Scientist: The target is Escherichia coli protein ElaA: MIEWQDLHHSELSVSQLYALLQLRCAVFVVEQNCPYQDIDGDDLTGDNRHILGWKNDELVAYARILKSDDDLEPVVIGRVIVSEALRGEKVGQQLMSKTLETCTHHWPDKPVYLGAQAHLQNFYQSFGFIPVTEVYEEDGIPHIGMAREVIQA

The starting nanobody, numbered sequentially along its chain, is: QWQLVESGGGLVQAGGSLRLSCTASGFLVEYFPIGWYRQTAGNEREWVAFISHRGITKYADSVKGRFTISRDNAKNTVYLQMNSLKPEDTAVYYCATRLVEHGRLRKYWGQGTPVTVSS

Co-folded model of the target and the binder:
């Protein structure tokens, strides 16, 4: 059973921050061999939030939510991770459901954007995201920009 | 590969009108906020007008009532209709947007289109 935390960046303890950066490094830098700077300066600013999923005191799932204080800017989800040992639609579905609940709670009138690896397009479409760019390469991996619109009455 | 291309600039007499176009490729303008900016020699770029993905428009005070921003999703193009032009509107005009790259928003600019308003 995964225990979920939804934390404003100012609520992160040093240990929580270390754990999420360690997980991002293991996945994006070491496993995926992506040569861009993963710690990009956006982890501890603005209204940014972190979704952490814990199993047996181990961080096994994570997503980052970026929102500036500019009312006209969208919400951006990134750094979506499910631990390799737990990979499956159920844990990934829980992570995305929690992440979108947070987005809807804090910014109910804002669209949500992400840049998806192209092979995950159908997964994100199941949460209401639609493709809004052509396929593009990012660090040698095909990506597609996707947006989830605000539900209008 | 995204691209923004401005067009429609030129020379016009004071009191005249111009319509600028910003055509995008690689992404759908319908889903991204687009802004117009302008720059005179020796100065920083100045925000002029904005259209959100929902079609909400905003204008700088200096152009309010004279400029209108609009969008044609079928042509993937955002327009700036500039009426009652004044010599102080002389500038290079740029469109810009923000796109997601490496999990965050990055700003992208067109190459610019020059506008000269003669007195």
């Amino acid at each position: 059973m995964i225990e979920w935390q939804d934390l404003h960046h100012s609520e992160l303890s040093v240990s929580q921050l270390y754990a999420l950066l360690q997980l991002r490094c293991a996945v994006f830098v070491v496993e995926q061999n992506c040569p861009y700077q993963d710690i990009d300066g956006d982890d501890l600013t603005g209204d940014n939030r972190h979704i952490l999923g814990w199993k047996n005191d181990e961080l096994v799932a994570y997503a980052r939510i970026l929102k500036s204080d500019d009312d006209l800017e969208p919400v951006v989800i990134g750094r979506v991770i499910v631990s390799e040992a737990l990979r499956g639609e159920k844990v990934g579905q829980q992570l995305m459901s929690k992440t979108l609940e947070t987005c809807t709670h804090h910014w109910p009138d804002k669209p949500v954007y992400l840049g998806a690896q192209a092979h995950l397009q159908n997964f994100y479409q199941s949460f209401g995201f639609i493709p809004v760019t052509e396929v593009y390469e990012e660090d040698g991996i095909p990506h597609i920009g996707m947006a989830r619109e605000v539900i209008q009455a | 590969q995204w691209q923004l291309v401005e067009s429609g600039g030129g020379l016009v007499q004071a009191g005249g009108s111009l319509r600028l176009s910003c055509t995008a490729s690689g992404f759908l303008v319908e889903y991204f906020p687009i802004g117009w900016y302008r720059q005179t020699a020796g100065n920083e770029r100045e925000w002029v007008a904005f259209i959100s993905h929902r079609g909400i428009t905003k204008y700088a005070d200096s152009v309010k009532g004279r400029f209108t921003i609009s969008r044609d999703n079928a042509k993937n193009t955002v327009y700036l209709q500039m009426n009652s032009l004044k010599p102080e509107d002389t500038a290079v005009y740029y469109c810009a947007t923000r796109l997601v790259e490496h999990g965050r928003l990055r700003k992208y600019w067109g190459q610019g289109t020059p506008v000269t308003v003669s007195s």

Colleague: All structures and binding effects here are computed predictions, not laboratory measurements.

Scientist: The binder's Lys58, in CDR2, rests against target Leu72. Does the binder bind better with K58M?

Colleague: No, predicted binding is about the same, so the starting design remains the running best. Methionine also touches Leu72, suggesting that this contact needs no charge.

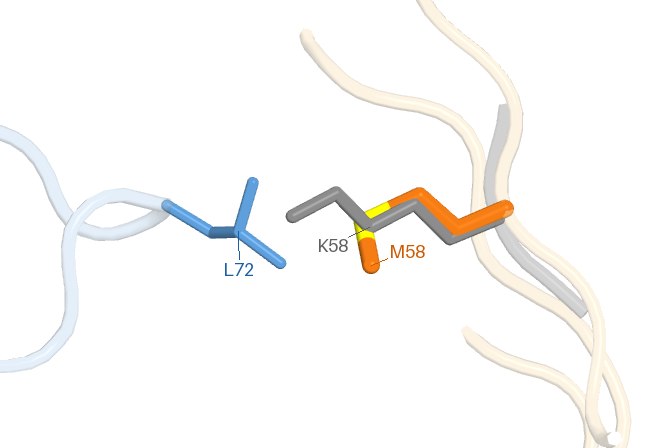
K58M beside target Leu72, with the old side chain gray, the new one orange and target residues blue. The close-ups each come from a single predicted structure, whose polar contacts are dashed; a bond that most other predictions lack is treated as absent in the text.

Scientist: In CDR1, Phe32 touches target Tyr113, Val132 and Thr133. Does F32M make a better or a worse binder?

Colleague: A slightly worse one, as modelled, so Phe32 stays. Methionine keeps only Tyr113. Losing the ring's reach toward Val132 may outweigh new contacts from binder Pro33 and Val100 to target Tyr113 and Leu114, respectively.

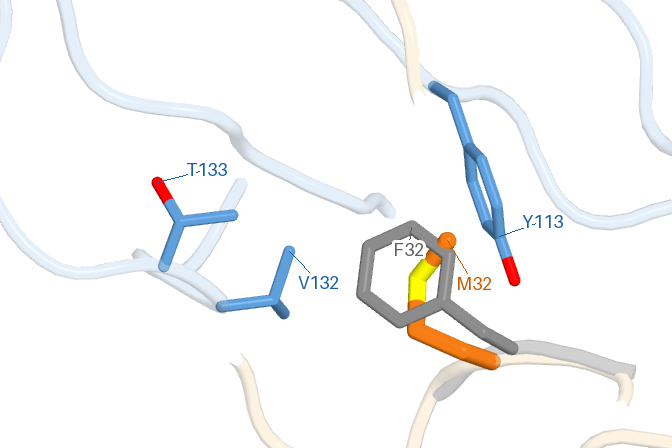
F32M with target Tyr113, Val132 and Thr133.

Scientist: His53 in CDR2 lies against target Pro111 and hydrogen-bonds to Glu149. Is H53Q harmful or helpful?

Colleague: Helpful, the prediction says, and it joins the running best. Glutamine keeps the Pro111 contact but loses the hydrogen bond, so the contacts don't explain the gain.

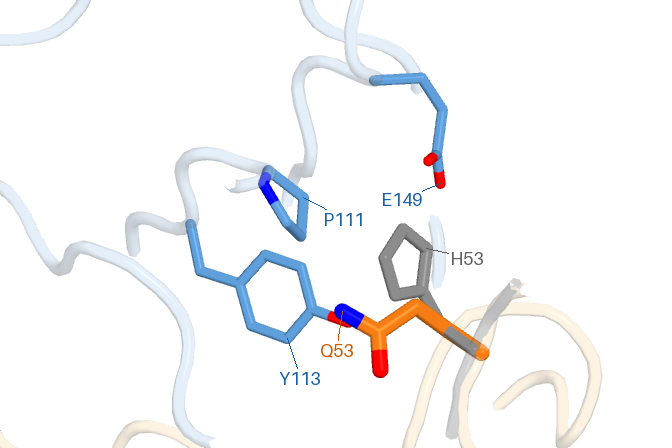
H53Q with target Pro111, Tyr113 and Glu149.

Scientist: His102 in CDR3 touches target Tyr36, Glu138 and Asp139, hydrogen-bonding to Asp139 and, through backbone, to Arg79 and Glu138. H102E would impair recognition. True?

Colleague: True, recognition is predicted to suffer, so His102 stays. Glutamate preserves the backbone bonds but loses Tyr36 and the bond to Asp139. Placing a negative charge beside that aspartate is the likely problem. Binder Arg104 also loses its salt bridge to target Asp40.

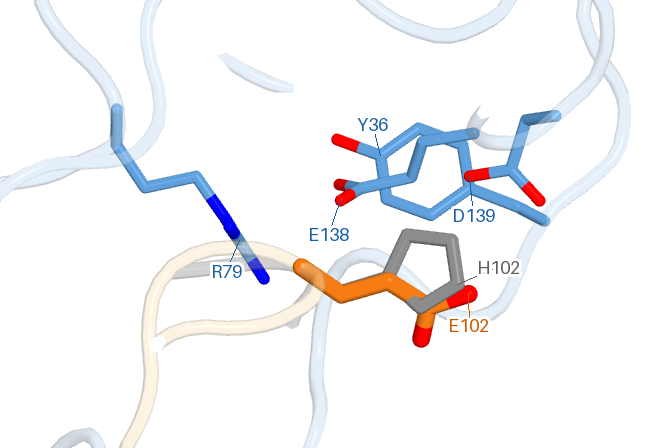
H102E with target Tyr36, Arg79, Glu138 and Asp139.

Scientist: Binder Gly26 shares a backbone hydrogen bond with target Glu134, Arg98 forms a salt bridge with target Glu73, and Val100 touches target Val76 and Tyr113. Is binding better with G26H, R98H and V100S together?

Colleague: No, it is predicted to be far worse, and none is kept. His26 adds a hydrogen bond to Glu134, but His98 trades the salt bridge for a hydrogen bond and packing, and Ser100 loses Val76. Binder Tyr31 also loses its backbone bond to target Tyr113. Weaker charge pairing and less nonpolar contact could both matter, though no mutation can be singled out.

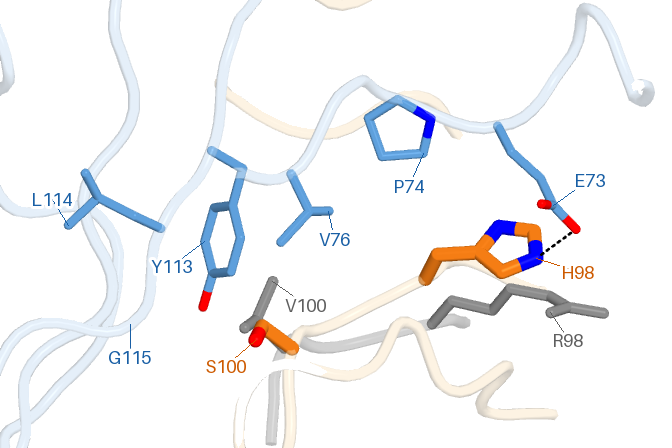
V100S and R98H with target Glu73, Pro74, Val76 and Tyr113.

Scientist: Binder Gly103 makes a backbone hydrogen bond to target Arg64, while Gly26 and His102 meet target Glu134 and the Asp139 region. Do G26Y, H102K and G103E make a better or a worse binder?

Colleague: A worse one by prediction, so the running best stands. Tyr26 lies against Glu134, and Lys102 and Glu103 form salt bridges with target Asp139 and Arg79, respectively. However, position 102 loses target Tyr36 and its backbone bond to Arg79, and binder Arg104 loses a hydrogen bond to target Asp40. The new charge pairs may not compensate for a disturbed loop.

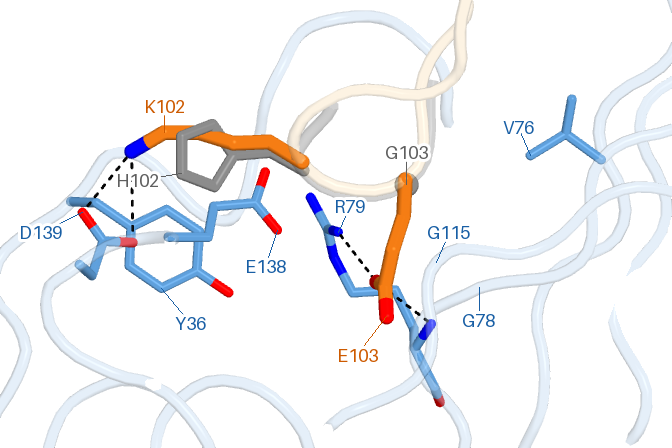
H102K and G103E with target Tyr36, Arg79, Glu138 and Asp139.

Scientist: Glu101 in CDR3 only grazes target Glu138. Is E101K harmful or helpful?

Colleague: Neither, apparently: computed binding is similar, and Glu101 stays. Lysine settles against Glu138 without a salt bridge, while binder Trp2 and Phe32 lose contact with target Thr133. Gains and losses may cancel.

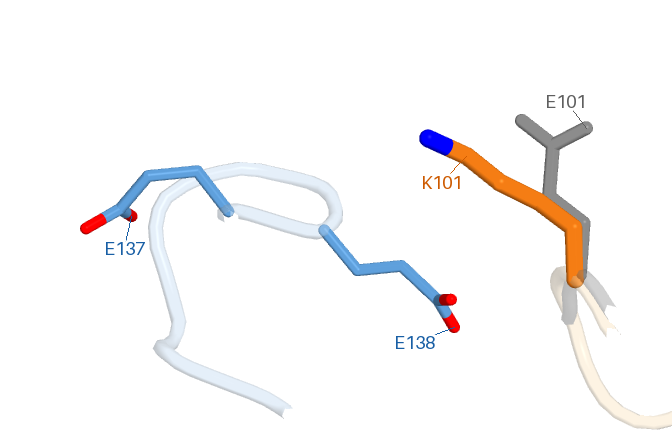
E101K with target Glu137 and Glu138.

Scientist: Binder Phe32 meets target Tyr113, Val132 and Thr133, Gln53 meets target Pro111, and Lys58 meets target Leu72. Combining F32H, Q53E and K58R would impair recognition. True?

Colleague: Not true; predicted recognition holds steady, and the running best is unchanged. His32 retains only Val132, Glu53 still touches Pro111, and Arg58 adds a salt bridge to target Asp71. Binder Arg54 also pairs with target Glu149. These attractions may offset the reduced packing.

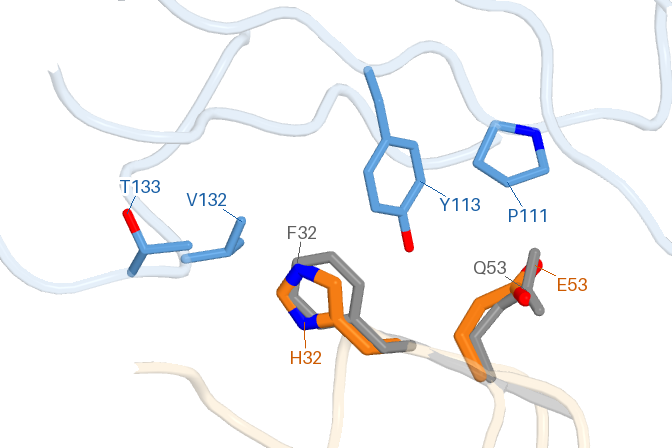
F32H and Q53E with target Pro111, Tyr113, Val132 and Thr133.

Scientist: Ser52 and Arg54 in CDR2 have no lasting hold on the target, and binder Gly103 has its backbone bond to target Arg64. Is binding better with S52R, R54G and G103D?

Colleague: Yes, slightly better in the prediction, and this design becomes the running best. Asp103 gives up Arg64, touches target Gly78, and engages target Arg79 through a salt bridge and a hydrogen bond to its backbone. Gly54 makes no stable contact, and Arg52 sits near the like-charged target Lys110. The aspartate's chemistry looks suitable, but this design cannot show which mutation helps.

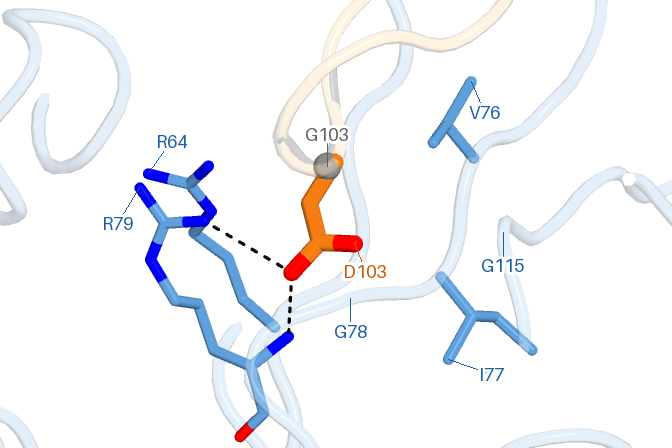
G103D with target Arg64, Gly78 and Arg79.

Scientist: Phe27 in CDR1 rests on target Thr133. Could you assess whether F27Q makes a better or a worse binder?

Colleague: A worse binder is predicted, so Phe27 stays. Glutamine only brushes target Val132 and Thr133. Although contacts appear elsewhere, including a salt bridge from binder Arg98 to target Asp70, this spot seems to prefer a nonpolar ring.

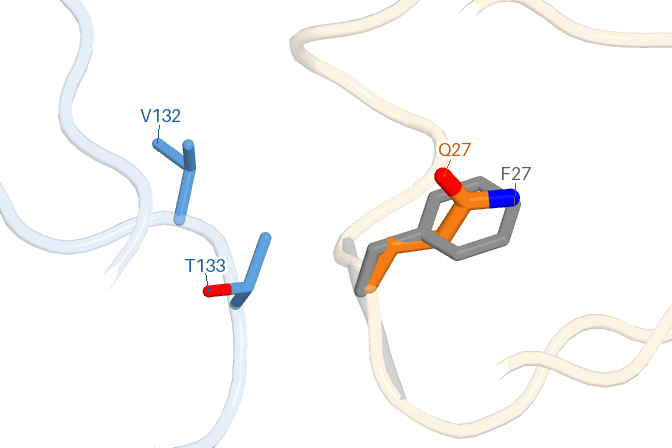
F27Q with target Val132 and Thr133.

Scientist: Binder His102 still touches target Tyr36 and bonds to Arg79, Glu138 and Asp139. Is H102Q harmful or helpful?

Colleague: Neither, as modelled, and histidine is retained. Glutamine loses Tyr36 but preserves the backbone bonds and the hydrogen bond to Asp139. Compared with glutamate, this suggests that an uncharged hydrogen-bond donor matters more here than a ring.

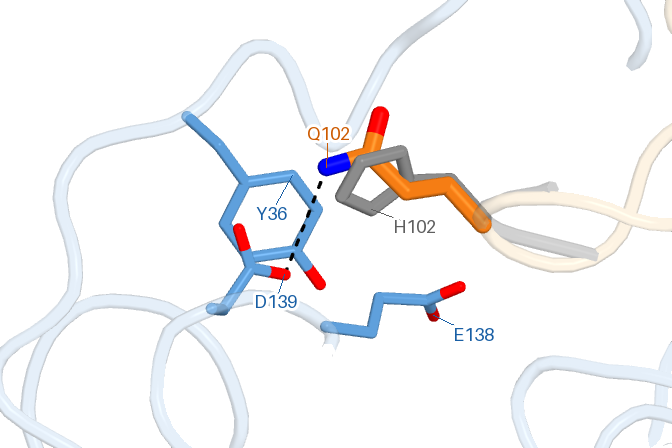
H102Q with target Tyr36, Glu138 and Asp139.

Scientist: Back to binder Phe27, against target Thr133. F27Y would impair recognition. True?

Colleague: True, predicted recognition is impaired, and phenylalanine stays. Tyrosine still lies on Thr133, so lost contact doesn't explain it. Perhaps its added hydroxyl, polar like glutamine's amide, is poorly accommodated.

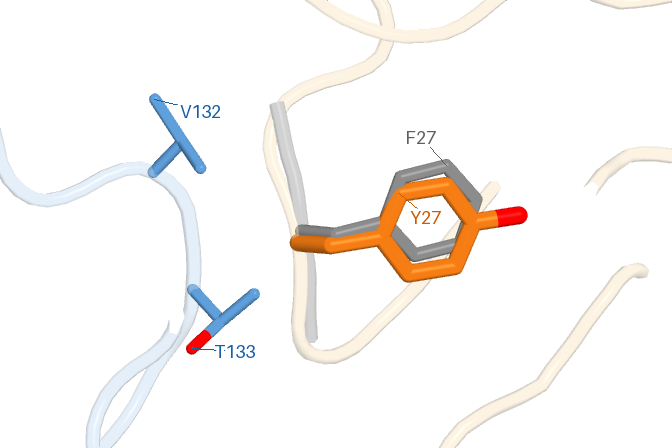
F27Y with target Val132 and Thr133.

Scientist: Pro33 in CDR1 hardly reaches target Leu72 and Tyr113. Does the binder bind better with P33L?

Colleague: Yes, predicted binding improves, and Leu33 enters the running best. It packs against Leu72, which binder Phe50 also touches. The longer nonpolar side chain probably fills out a hydrophobic patch, even though binder Val100 loses contact with target Tyr113.

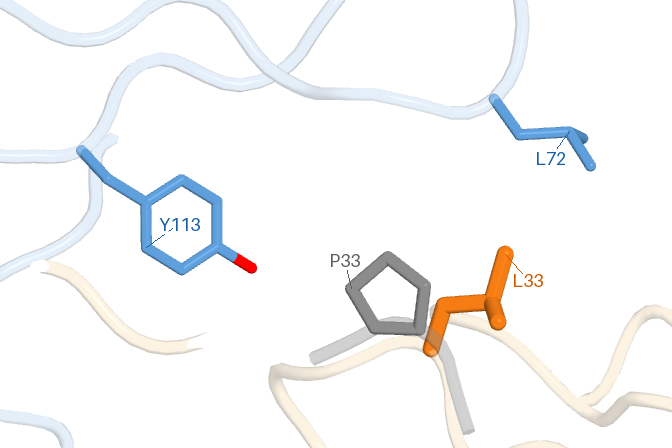
P33L with target Leu72 and Tyr113.

Scientist: Binder Asp103 touches target Gly78 and pairs with Arg79. Does reverting it with D103G make a better or a worse binder?

Colleague: Neither; computed binding stays comparable, and Asp103 remains. Glycine loses those contacts but recovers the backbone bond to target Arg64. The two arrangements seem interchangeable here, which cautions against crediting the earlier slight gain to the salt bridge.

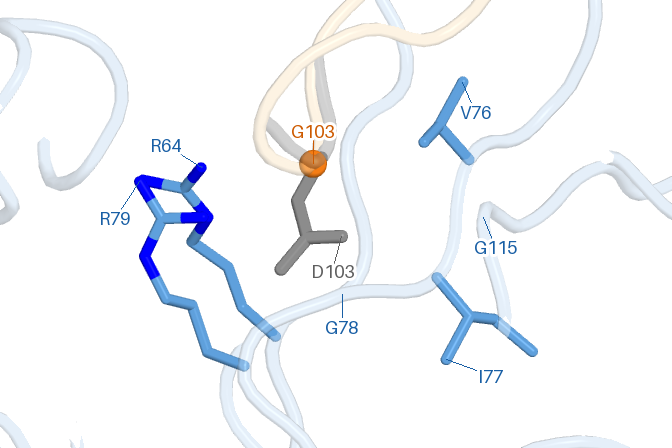
D103G with target Arg64, Gly78 and Arg79.

Scientist: Which design is best overall?

Colleague: The one carrying P33L, S52R, H53Q, R54G and G103D. It is predicted to bind far better than the start, with a confidently modelled interface: QWQLVESGGGLVQAGGSLRLSCTASGFLVEYFLIGWYRQTAGNEREWVAFIRQGGITKYADSVKGRFTISRDNAKNTVYLQMNSLKPEDTAVYYCATRLVEHDRLRKYWGQGTPVTVSS

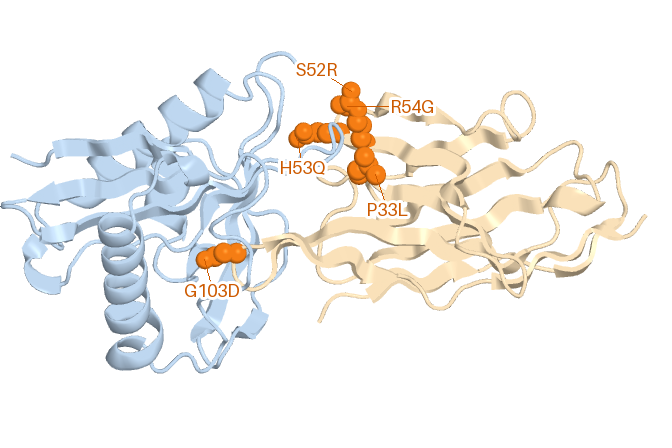
The final complex, with the target pale blue, the binder pale orange and side chains that differ from the start as orange spheres.

Scientist: What does this target want from a binder?

Colleague: The predictions favor a CDR1 held by backbone hydrogen bonds, from Gly26 and Leu28 to target Glu134 and Val132, with nonpolar packing around them. Binder Trp2, Tyr31 and Phe32 contribute rings, and position 27 prefers phenylalanine to glutamine or tyrosine. Leucine at 33 suits target Leu72. In CDR2, glutamine is favored over histidine at 53, though it has no steady contact in the final complex.

In CDR3, the favored design pairs Arg98 with target Glu73 and Arg104 with target Asp40 and Asp42, while Val100 and Leu105 cover target Val76. Position 102 does best with a hydrogen-bond donor such as histidine or glutamine, and 103 accepts aspartate or glycine.

The predictions argue against a negative charge beside target Asp139, added polarity at binder position 27, and the combination of G26H, R98H and V100S. They also suggest that an extra salt bridge is worth little if existing packing and backbone bonds are lost along the way.